# A minibinder for an iron transport ATP-binding protein

The target is the iron complex transport system ATP-binding protein from the Terrabacteria group.

Target sequence: MELARNMAFVAQHSHAGRLTVFDAVLLGRRPHINFSPTDKDYRLVEKSMARMGIHDLAVRYVDELSGGEFQKVILARALAQDASILLLDEPTNNLDPHNQYEVMRAVREVIDADQISAIAVLHDLNLAVRFCDTFVLLKEGTVYAHGGIETITPETLHAVYGINADVIEHKGHKVVVTL

Starting binder: MERNPVIPPDSGRRVELTPEDVDDDNELLAEEELEVPLGDFLVRLNIQYLEDDEGRFYRVTVRIIR

Folding the sequences together gives this model.
Amino acid sequence: MELARNMAFVAQHSHAGRLTVFDAVLLGRRPHINFSPTDKDYRLVEKSMARMGIHDLAVRYVDELSGGEFQKVILARALAQDASILLLDEPTNNLDPHNQYEVMRAVREVIDADQISAIAVLHDLNLAVRFCDTFVLLKEGTVYAHGGIETITPETLHAVYGINADVIEHKGHKVVVTL
Amino acid sequence: MERNPVIPPDSGRRVELTPEDVDDDNELLAEEELEVPLGDFLVRLNIQYLEDDEGRFYRVTVRIIR
């Protein structure tokens, strides 16, 4: 389908089975492979692995990886699709704070470098304000607010999340601070 | 130009993001559409508010329209 070639989807619960990292990333080319992979398919796999910083893991099995390394493999698989839009359904779920930051940093760098656009569902407000440009806030079945960082205020945070928080700037980055 | 829209959860409610229409038996409580620019594309978000055995949740279906 033409839409599938324009969007790459990273589901909340991804499974890779017992594959090498290289073969797991190659699965992202499956919709584009008629009989066997081409030189283009292999180039895109290698590029996607390099973008996510996992090229050196290529011959390892995915079941041997840390959670953060595994998530980078899943993201590289999505990048190998060579789509213009990336859909990320809770891409840092179940990762420790270090890996959450590293995954989002890697994704942001790829998006900026390759002129890819992305839509993400994120539950961590500080990851969202750190790495994202625009926000869609939902409440009681409707779009409560849509816009840039200006939509993230103590008032909207209280209305949507029920928290008392400030939004401050620290070292050039926005930070949500619960009170 | 907008990049990387985020859909934070409604007070901790689940949000499903999908590129495809989902036809299931969940009860539809509300539905809204939002068109957003995303890079060189115009994208339609179809936001469904649904209820299943675990409670209420959102499903956001993403479609490229331009």
């Amino acid at each position: 389908m033409e839409l599938a070639r324009n969007m790459a989807f990273v589901a909340q619960h991804s499974h890779a089975g017992r594959l090498t990292v290289f073969d797991a990333v190659l699965l992202g080319r499956r919709p584009h492979i008629n009989f066997s992979p081409t030189d283009k398919d292999y180039r895109l796999v290698e590029k996607s692995m390099a973008r996510m910083g996992i090229h050196d893991l290529a011959v390892r099995y995915v079941d041997e990886l840390s959670g953060g390394e595994f998530q980078k493999v899943i993201l590289a698989r999505a990048l190998a699709q060579d789509a213009s839009i990336l859909l990320l359904d809770e891409p840092t779920n179940n990762l420790d704070p270090h890996n959450q930051y590293e995954v989002m940093r890697a994704v942001r760098e790829v998006i900026d470098a390759d002129q890819i656009s992305a839509i993400a569902v994120l539950h961590d407000l500080n990851l969202a304000v750190r790495f994202c440009d625009t926000f869609v806030l939902l409440k009681e079945g409707t779009v409560y607010a849509h816009g840039g960082i200006e939509t993230i205020t103590p008032e909207t945070l209280h209305a949507v999340y029920g928290i008392n928080a400030d939004v401050i700037e620290h070292k050039g980055h926005k930070v949500v601070v619960t009170l | 130009m907008e990049r990387n829209p985020v859909i934070p959860p409604d007070s901790g409610r689940r949000v499903e993001l999908t590129p495809e229409d989902v036809d299931d038996d969940n009860e539809l409580l509300a539905e809204e559409e939002l068109e957003v620019p995303l890079g060189d594309f115009l994208v339609r978000l179809n936001i469904q508010y649904l209820e299943d055995d675990e409670g209420r949740f959102y499903r956001v279906t993403v479609r490229i329209i331009r």

Every structure and binding outcome described here is a computed prediction, not a measurement.

## 1. Pro5Ser and Ile7Leu

In the starting binder, the initial template, Pro5 touches target Ile119 and Ile7 touches Leu138; both form backbone hydrogen bonds with target Ala120. The variant comes out level in the prediction, and the template stays. Ser5 now pairs with target Thr134 and Val136, while Leu7 reaches Leu122, Ala128, Leu137 and Tyr161. The binder's first strand seems to slip along its groove, trading one fit for a comparable one.

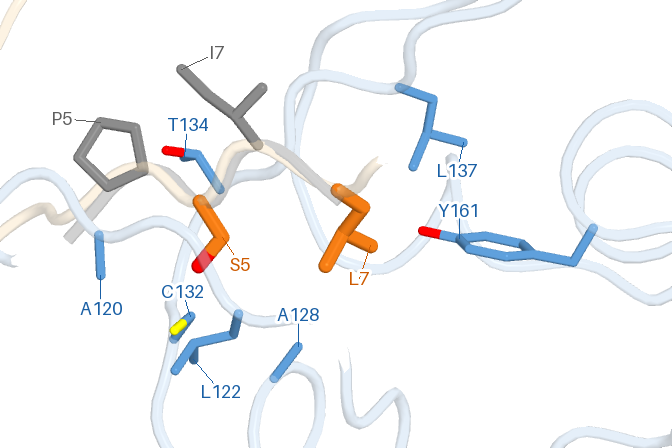
Ile7Leu and Pro5Ser with target Ala120, Leu122, Thr134 and Tyr161, with old side chains gray, new ones orange and target residues blue. Here and below, any dashes link polar atoms that lie close in one sampled model; the discussion ignores those that don't recur across predictions.

## 2. Ile7Val, Leu34Thr and Phe41Trp

Binder Ile7 lies against target Leu138, Leu34 against Val136 and His146, and Phe41 against Ser84 and Ile85. The predicted effect is negative. Trp41 keeps its partners, but Val7 and Thr34 lose theirs, and binder Pro5 lets go of target Ala120. The smaller side chains may leave hydrophobic surface uncovered.

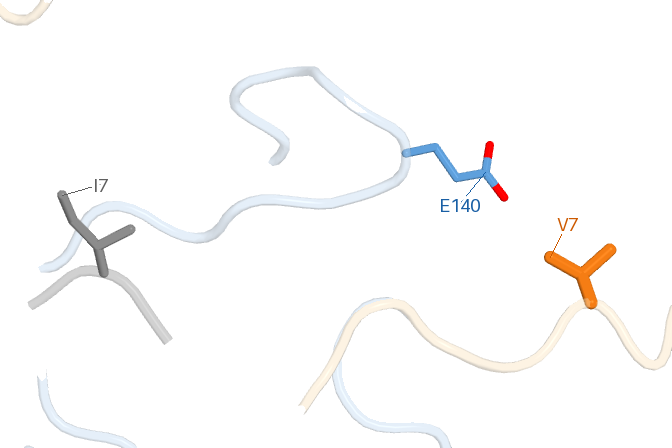
Ile7Val with target Glu140, the old binder overlaid on the new pose.

## 3. Arg3Ala, Glu16Thr and Val36Arg

Binder Arg3 grazes the target around Ile111 and Asp133, Glu16 brushes Asp89, and Val36 rests on His146. This variant falls far behind in the prediction. Ala3 gains a backbone hydrogen bond to target Asp133, but Arg36 scarcely reaches His146, and binder Asn4 and Pro5 lose contacts. The first strand's loosening may matter, though its cause is unclear.

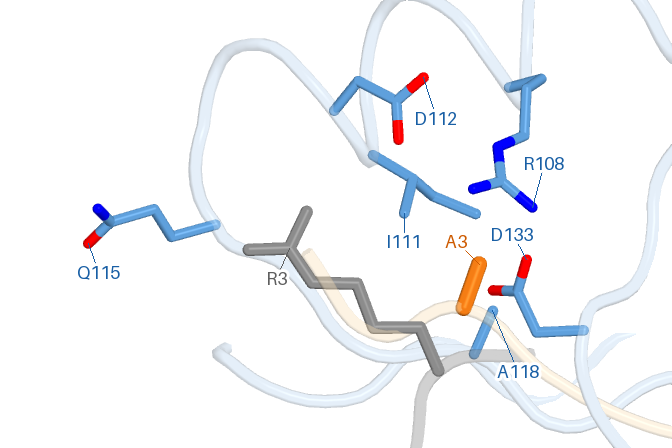
Arg3Ala with target Ile111, Gln115, Ala118 and Asp133.

## 4. Leu38Ala and Tyr49Asp

Binder Leu38 covers target Ile85, Ser117 and Ile119, while Tyr49 leans on Glu140 and Gly141. The predicted effect is strongly negative. Both new residues all but leave the interface, the pose shifts, and binder Asp10 loses target residues 138–140. Shortening side chains at two separate patches probably removes support for the original orientation.

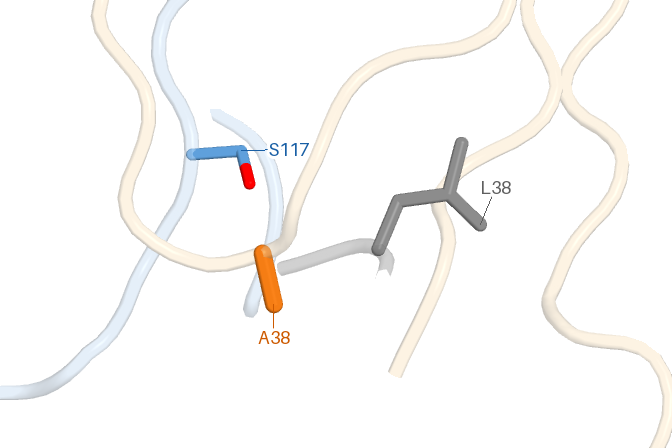
Leu38Ala with target Ser117, the old binder overlaid on the new pose.

## 5. Asp10Val, Leu38Phe and Ile47Leu

Binder Asp10 touches target Leu138 and Lys139 and hydrogen-bonds to the Glu140 backbone. Leu38 covers the target's Ile85 patch, and Ile47 meets Leu138. The prediction puts the variant far behind. Leu47 retains its contact, but Val10 turns to target Tyr161, Phe38 loses Ile85, and binder Gly39 loses its bond to Ser117. A lost polar attachment or an ill-fitting ring could be responsible.

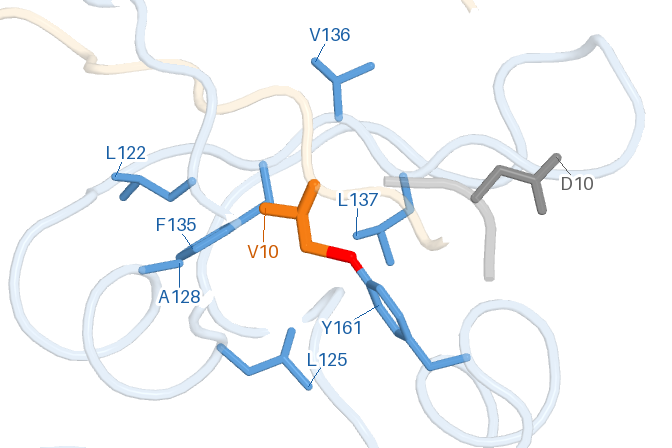
Asp10Val with target Leu122, Leu137 and Tyr161, the old binder overlaid on the new pose.

## 6. Glu2Gln and Leu38Met

Binder Glu2 sits against target Thr134, and Leu38 against Ile85, Ser117 and Ile119. The predicted effect is neutral, so the template is unchanged. Gln2 moves to target Gln115, and Met38 spans Ser117, Ala118 and Ile119. Flexible, nonpolar methionine appears to be an adequate stand-in for leucine.

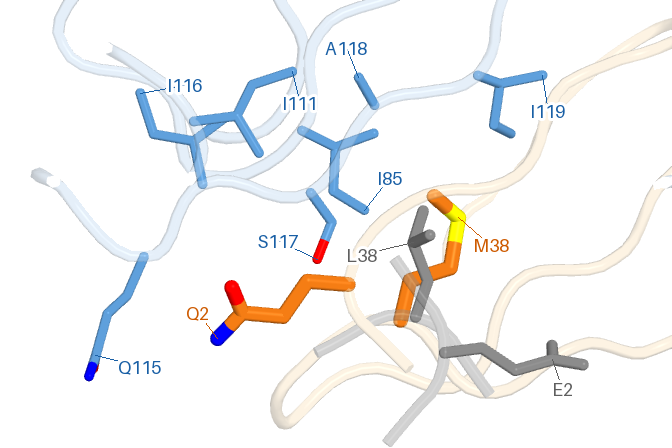
Leu38Met and Glu2Gln with target Ile85, Gln115, Ser117 and Ile119.

## 7. Asn4Phe, Val6Ala and Tyr49Glu

Binder Asn4 touches target Ile111 and pairs with Ala118. Val6 contacts target Leu122, Ala128, Cys132 and Phe135, and Tyr49 lies beside Glu140 and Gly141. The variant comes out ahead in the prediction and becomes the template.

Phe4 enters a hydrophobic target pocket lined by Leu88, Met104, Val107, Ile111, Ala118, Ala120, Phe131 and Cys132. Ala6 keeps its backbone bonds to target Thr134 and Val136, and Glu49 hydrogen-bonds to the Gly141 backbone. Burying the ring is a plausible source of the gain, although the three replacements cannot be separated.

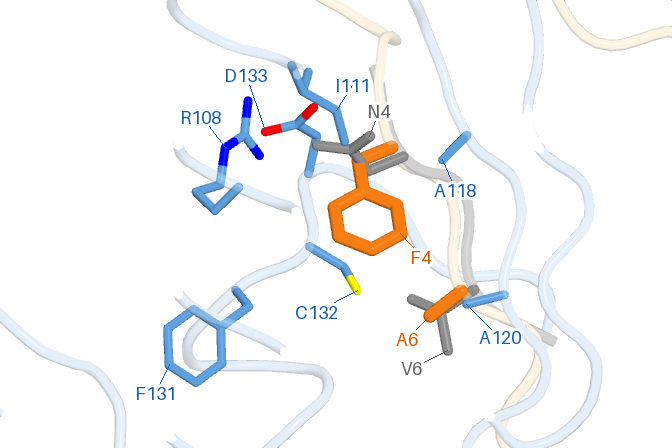
Asn4Phe and Val6Ala with target Ile111, Ala118, Phe131 and Cys132.

## 8. Pro19Lys, Leu38Tyr and Tyr58Ser

Binder Pro19 rests on target Phe9 and Leu87, and Leu38 on the Ile85 patch. Tyr58 touches target Leu138 and hydrogen-bonds to the backbone of Glu140 and Gly141. Here the variant comes out behind in the prediction. Lys19 finds target Met7, and Tyr38 bonds to His146 while leaving Ile85. Ser58 seems too short to hold the target's loop, a loss the new polar contacts may not repay.

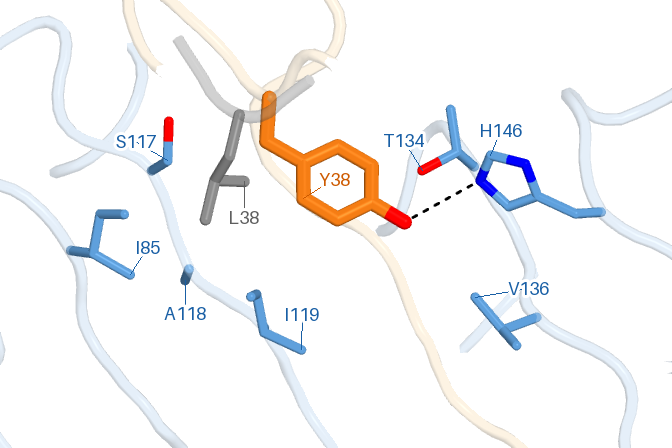
Leu38Tyr with target Ile85, Ser117, Ile119 and His146.

## 9. Phe4Asn, Val36Glu and Phe41Leu

Binder Phe4 fills the hydrophobic pocket, Val36 touches target His146, and Phe41 meets Leu3, Asn6, Ser84 and Ile85. The predicted effect is strongly negative. The binder cannot be placed reliably, so its new contacts are unknown. Removing the buried ring is a reasonable suspect, but either other replacement could contribute.

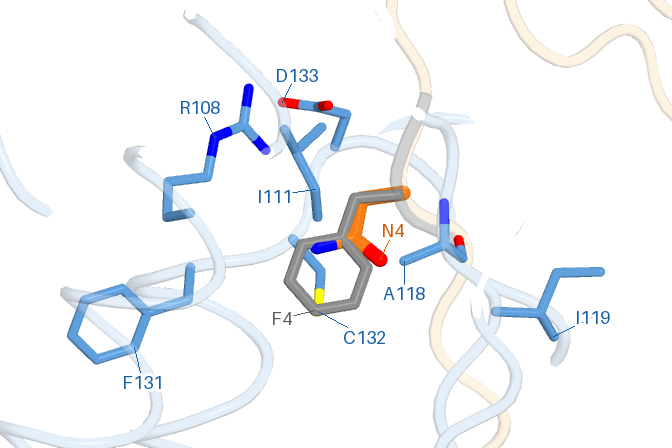
Phe4Asn with target Ile111, Ala118, Phe131 and Cys132.

## 10. Phe4Asn, Asp10Tyr and Glu49Gly

Besides pocket-filling Phe4, this variant alters binder Asp10, now against target Val160 and Tyr161, and Glu49, bonded to Gly141. It lands far behind in the prediction. Tyr10 reaches target Leu122, His123 and Tyr161, but Asn4 and Gly49 hardly make contact, and binder Arg3 and Pro5 lose backbone bonds. Both variants restoring Asn4 suffer, which suggests that the ring anchors the strand.

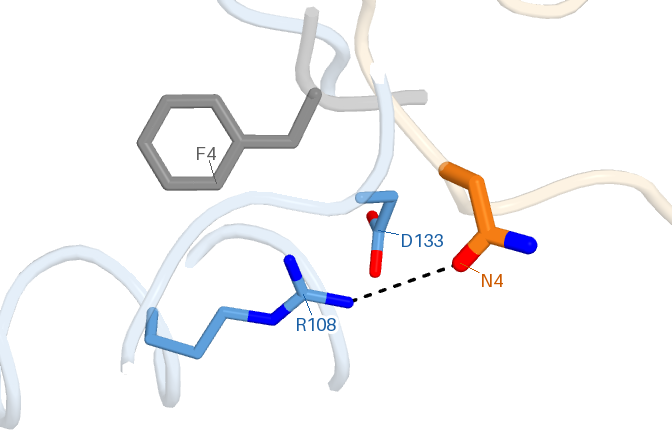
Phe4Asn with target Arg108 and Asp133, the old binder overlaid on the new pose.

## 11. Ser11Thr, Arg13Ile and Phe41Tyr

Binder Ser11 and Arg13 merely brush target Tyr161 and His123, respectively, while Phe41 touches Leu3, Asn6, Ser84 and Ile85. A large negative effect is predicted. Thr11 and Ile13 remain peripheral, and Tyr41 hydrogen-bonds to target Ser84 but loses Leu3 and Asn6. These modest changes do not explain so large a drop.

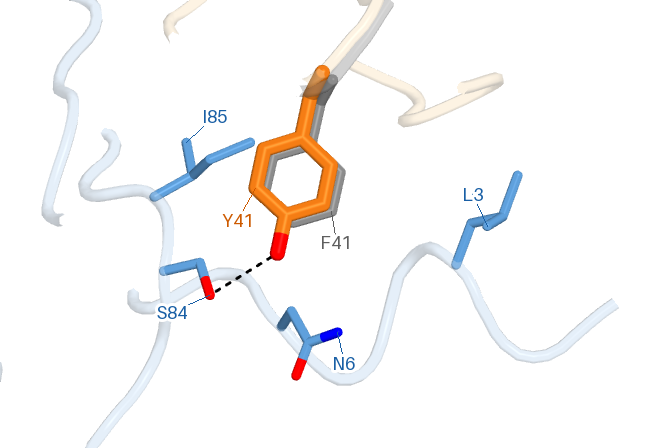
Phe41Tyr with target Leu3, Asn6, Ser84 and Ile85.

## 12. Glu32Ala, Val43Ile and Ile64Glu

Binder Glu32 contacts target Thr142 and Val143, Val43 grazes Ile85 and Ile119, and Ile64 lies on Leu3, Met7 and Ile85. Variant and template finish about even in the prediction, and the template stands. Ala32 and Glu64 largely disengage, Ile43 stays marginal, and binder Leu17 gains target Leu88 and a bond to Asp89. The lost contacts may be dispensable, or offset by this repacking.

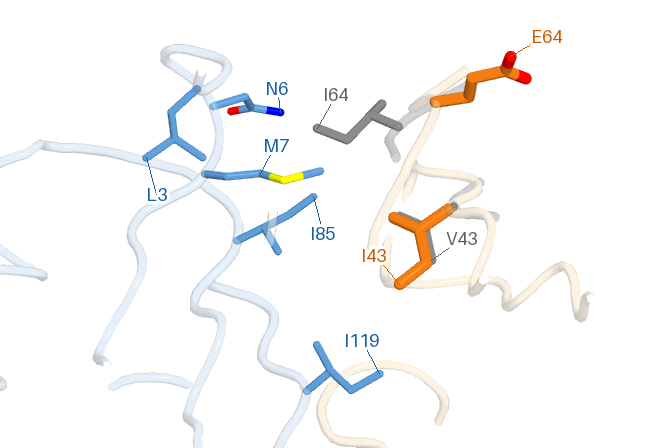
Ile64Glu and Val43Ile with target Leu3, Met7, Ile85 and Ile119.

## 13. Arg3Pro, Ile47Val and Ile64Leu

Binder Arg3 touches target Ile111 and Ser117, and its backbone bonds to Ala118 and Asp133. Ile47 meets target Leu138, and Ile64 meets Leu3, Met7 and Ile85. The variant trails far behind in the prediction. Val47 keeps its partner, Leu64 keeps only target Leu3, and Pro3 makes neither backbone bond. Proline lacks an amide hydrogen, so it may disrupt pairing just beside the pocket.

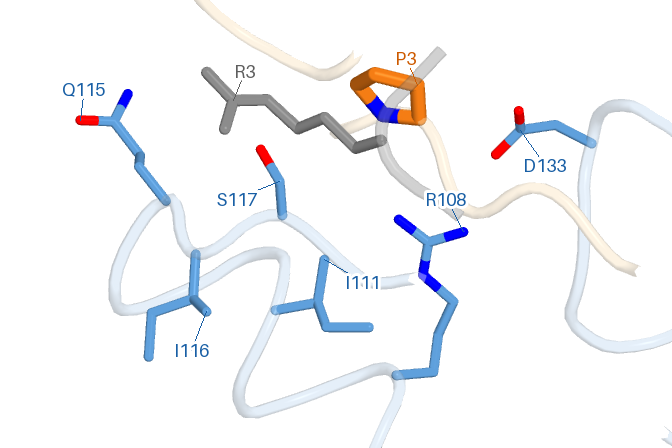
Arg3Pro with target Ile111, Gln115, Ser117 and Asp133.

## 14. Pro5Leu and Pro8Leu

In the binder's first strand, Pro5 touches target Ile119 and pairs with Ala120, while Pro8 touches Leu125 and Leu137 and bonds to Tyr161. The predicted effect is positive, and this variant becomes the template.

Leu5 pairs with both Ala118 and Ala120 of the target and contacts Ile119 and residues 134–136. Leu8 pairs with target Val136 and Leu138 and nestles against Leu122, Ala128 and Leu137. Replacing the prolines supplies amide hydrogens, probably letting the strand knit more fully into the target's sheet while adding nonpolar contact.

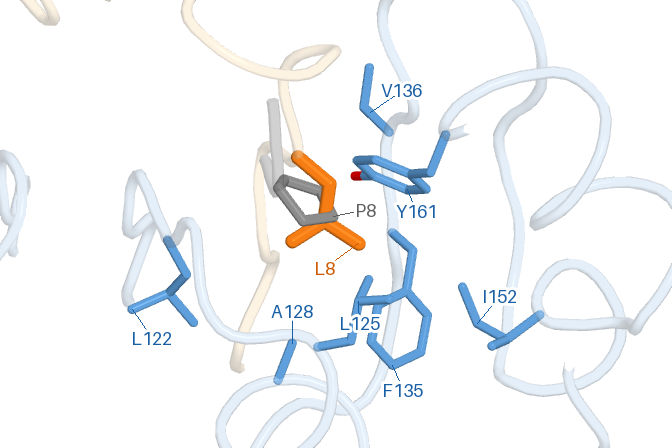
Pro8Leu with target Leu122, Ala128, Val136 and Tyr161.

## 15. Arg3Leu and Leu5Asn

Binder Arg3 contacts target Ile111, Gln115 and Ser117, hydrogen-bonding to Gln115, and Leu5 lies on Ile119 and residues 134–136. The prediction shows essentially no change, and the template is retained. Leu3 loses Gln115, and Asn5 exchanges its nonpolar contacts for a bond to target Thr134. Both keep their backbone bonds, which may matter more here than the side chains do.

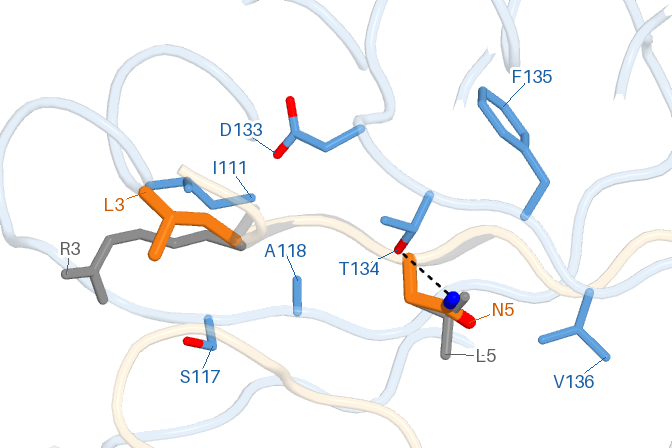
Arg3Leu and Leu5Asn with target Ile111, Ala118, Asp133 and Thr134.

## What the target wants from a binder

The best design is variant 14, carrying Asn4Phe, Pro5Leu, Val6Ala, Pro8Leu and Tyr49Glu. It comes out far ahead of the start in the prediction, with a confidently modelled interface.

Final binder: MERFLAILPDSGRRVELTPEDVDDDNELLAEEELEVPLGDFLVRLNIQELEDDEGRFYRVTVRIIR

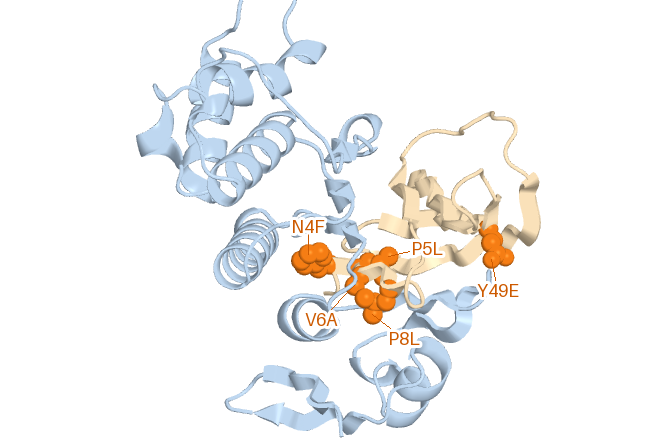
The final complex, with the target pale blue, the binder pale orange and side chains that differ from the start as orange spheres.

The predictions favor a binder strand, residues 3–8, that hydrogen-bonds to target residues 118–122 on one side and 133–138 on the other. They favor phenylalanine at binder position 4, in the pocket by target Met104, Ile111 and Phe131, and leucine at position 8, against Leu122, Ala128 and Leu137. Alanine suffices at binder position 6, isoleucine suits 7, and positions 3 and 5 accept polar or nonpolar side chains when pairing survives.

Beyond this strand, the preferred designs keep binder Leu17 and Val62 over target Leu87 and Ile119, leucine or methionine at 38, Phe41 against target Ile85, and Tyr58 at the target's 140–141 loop. Since replacements always come in groups, the cautions are inferences: avoid proline where the strand pairs, a small polar residue at 4, alanine or a ring at 38, and trimming Tyr58.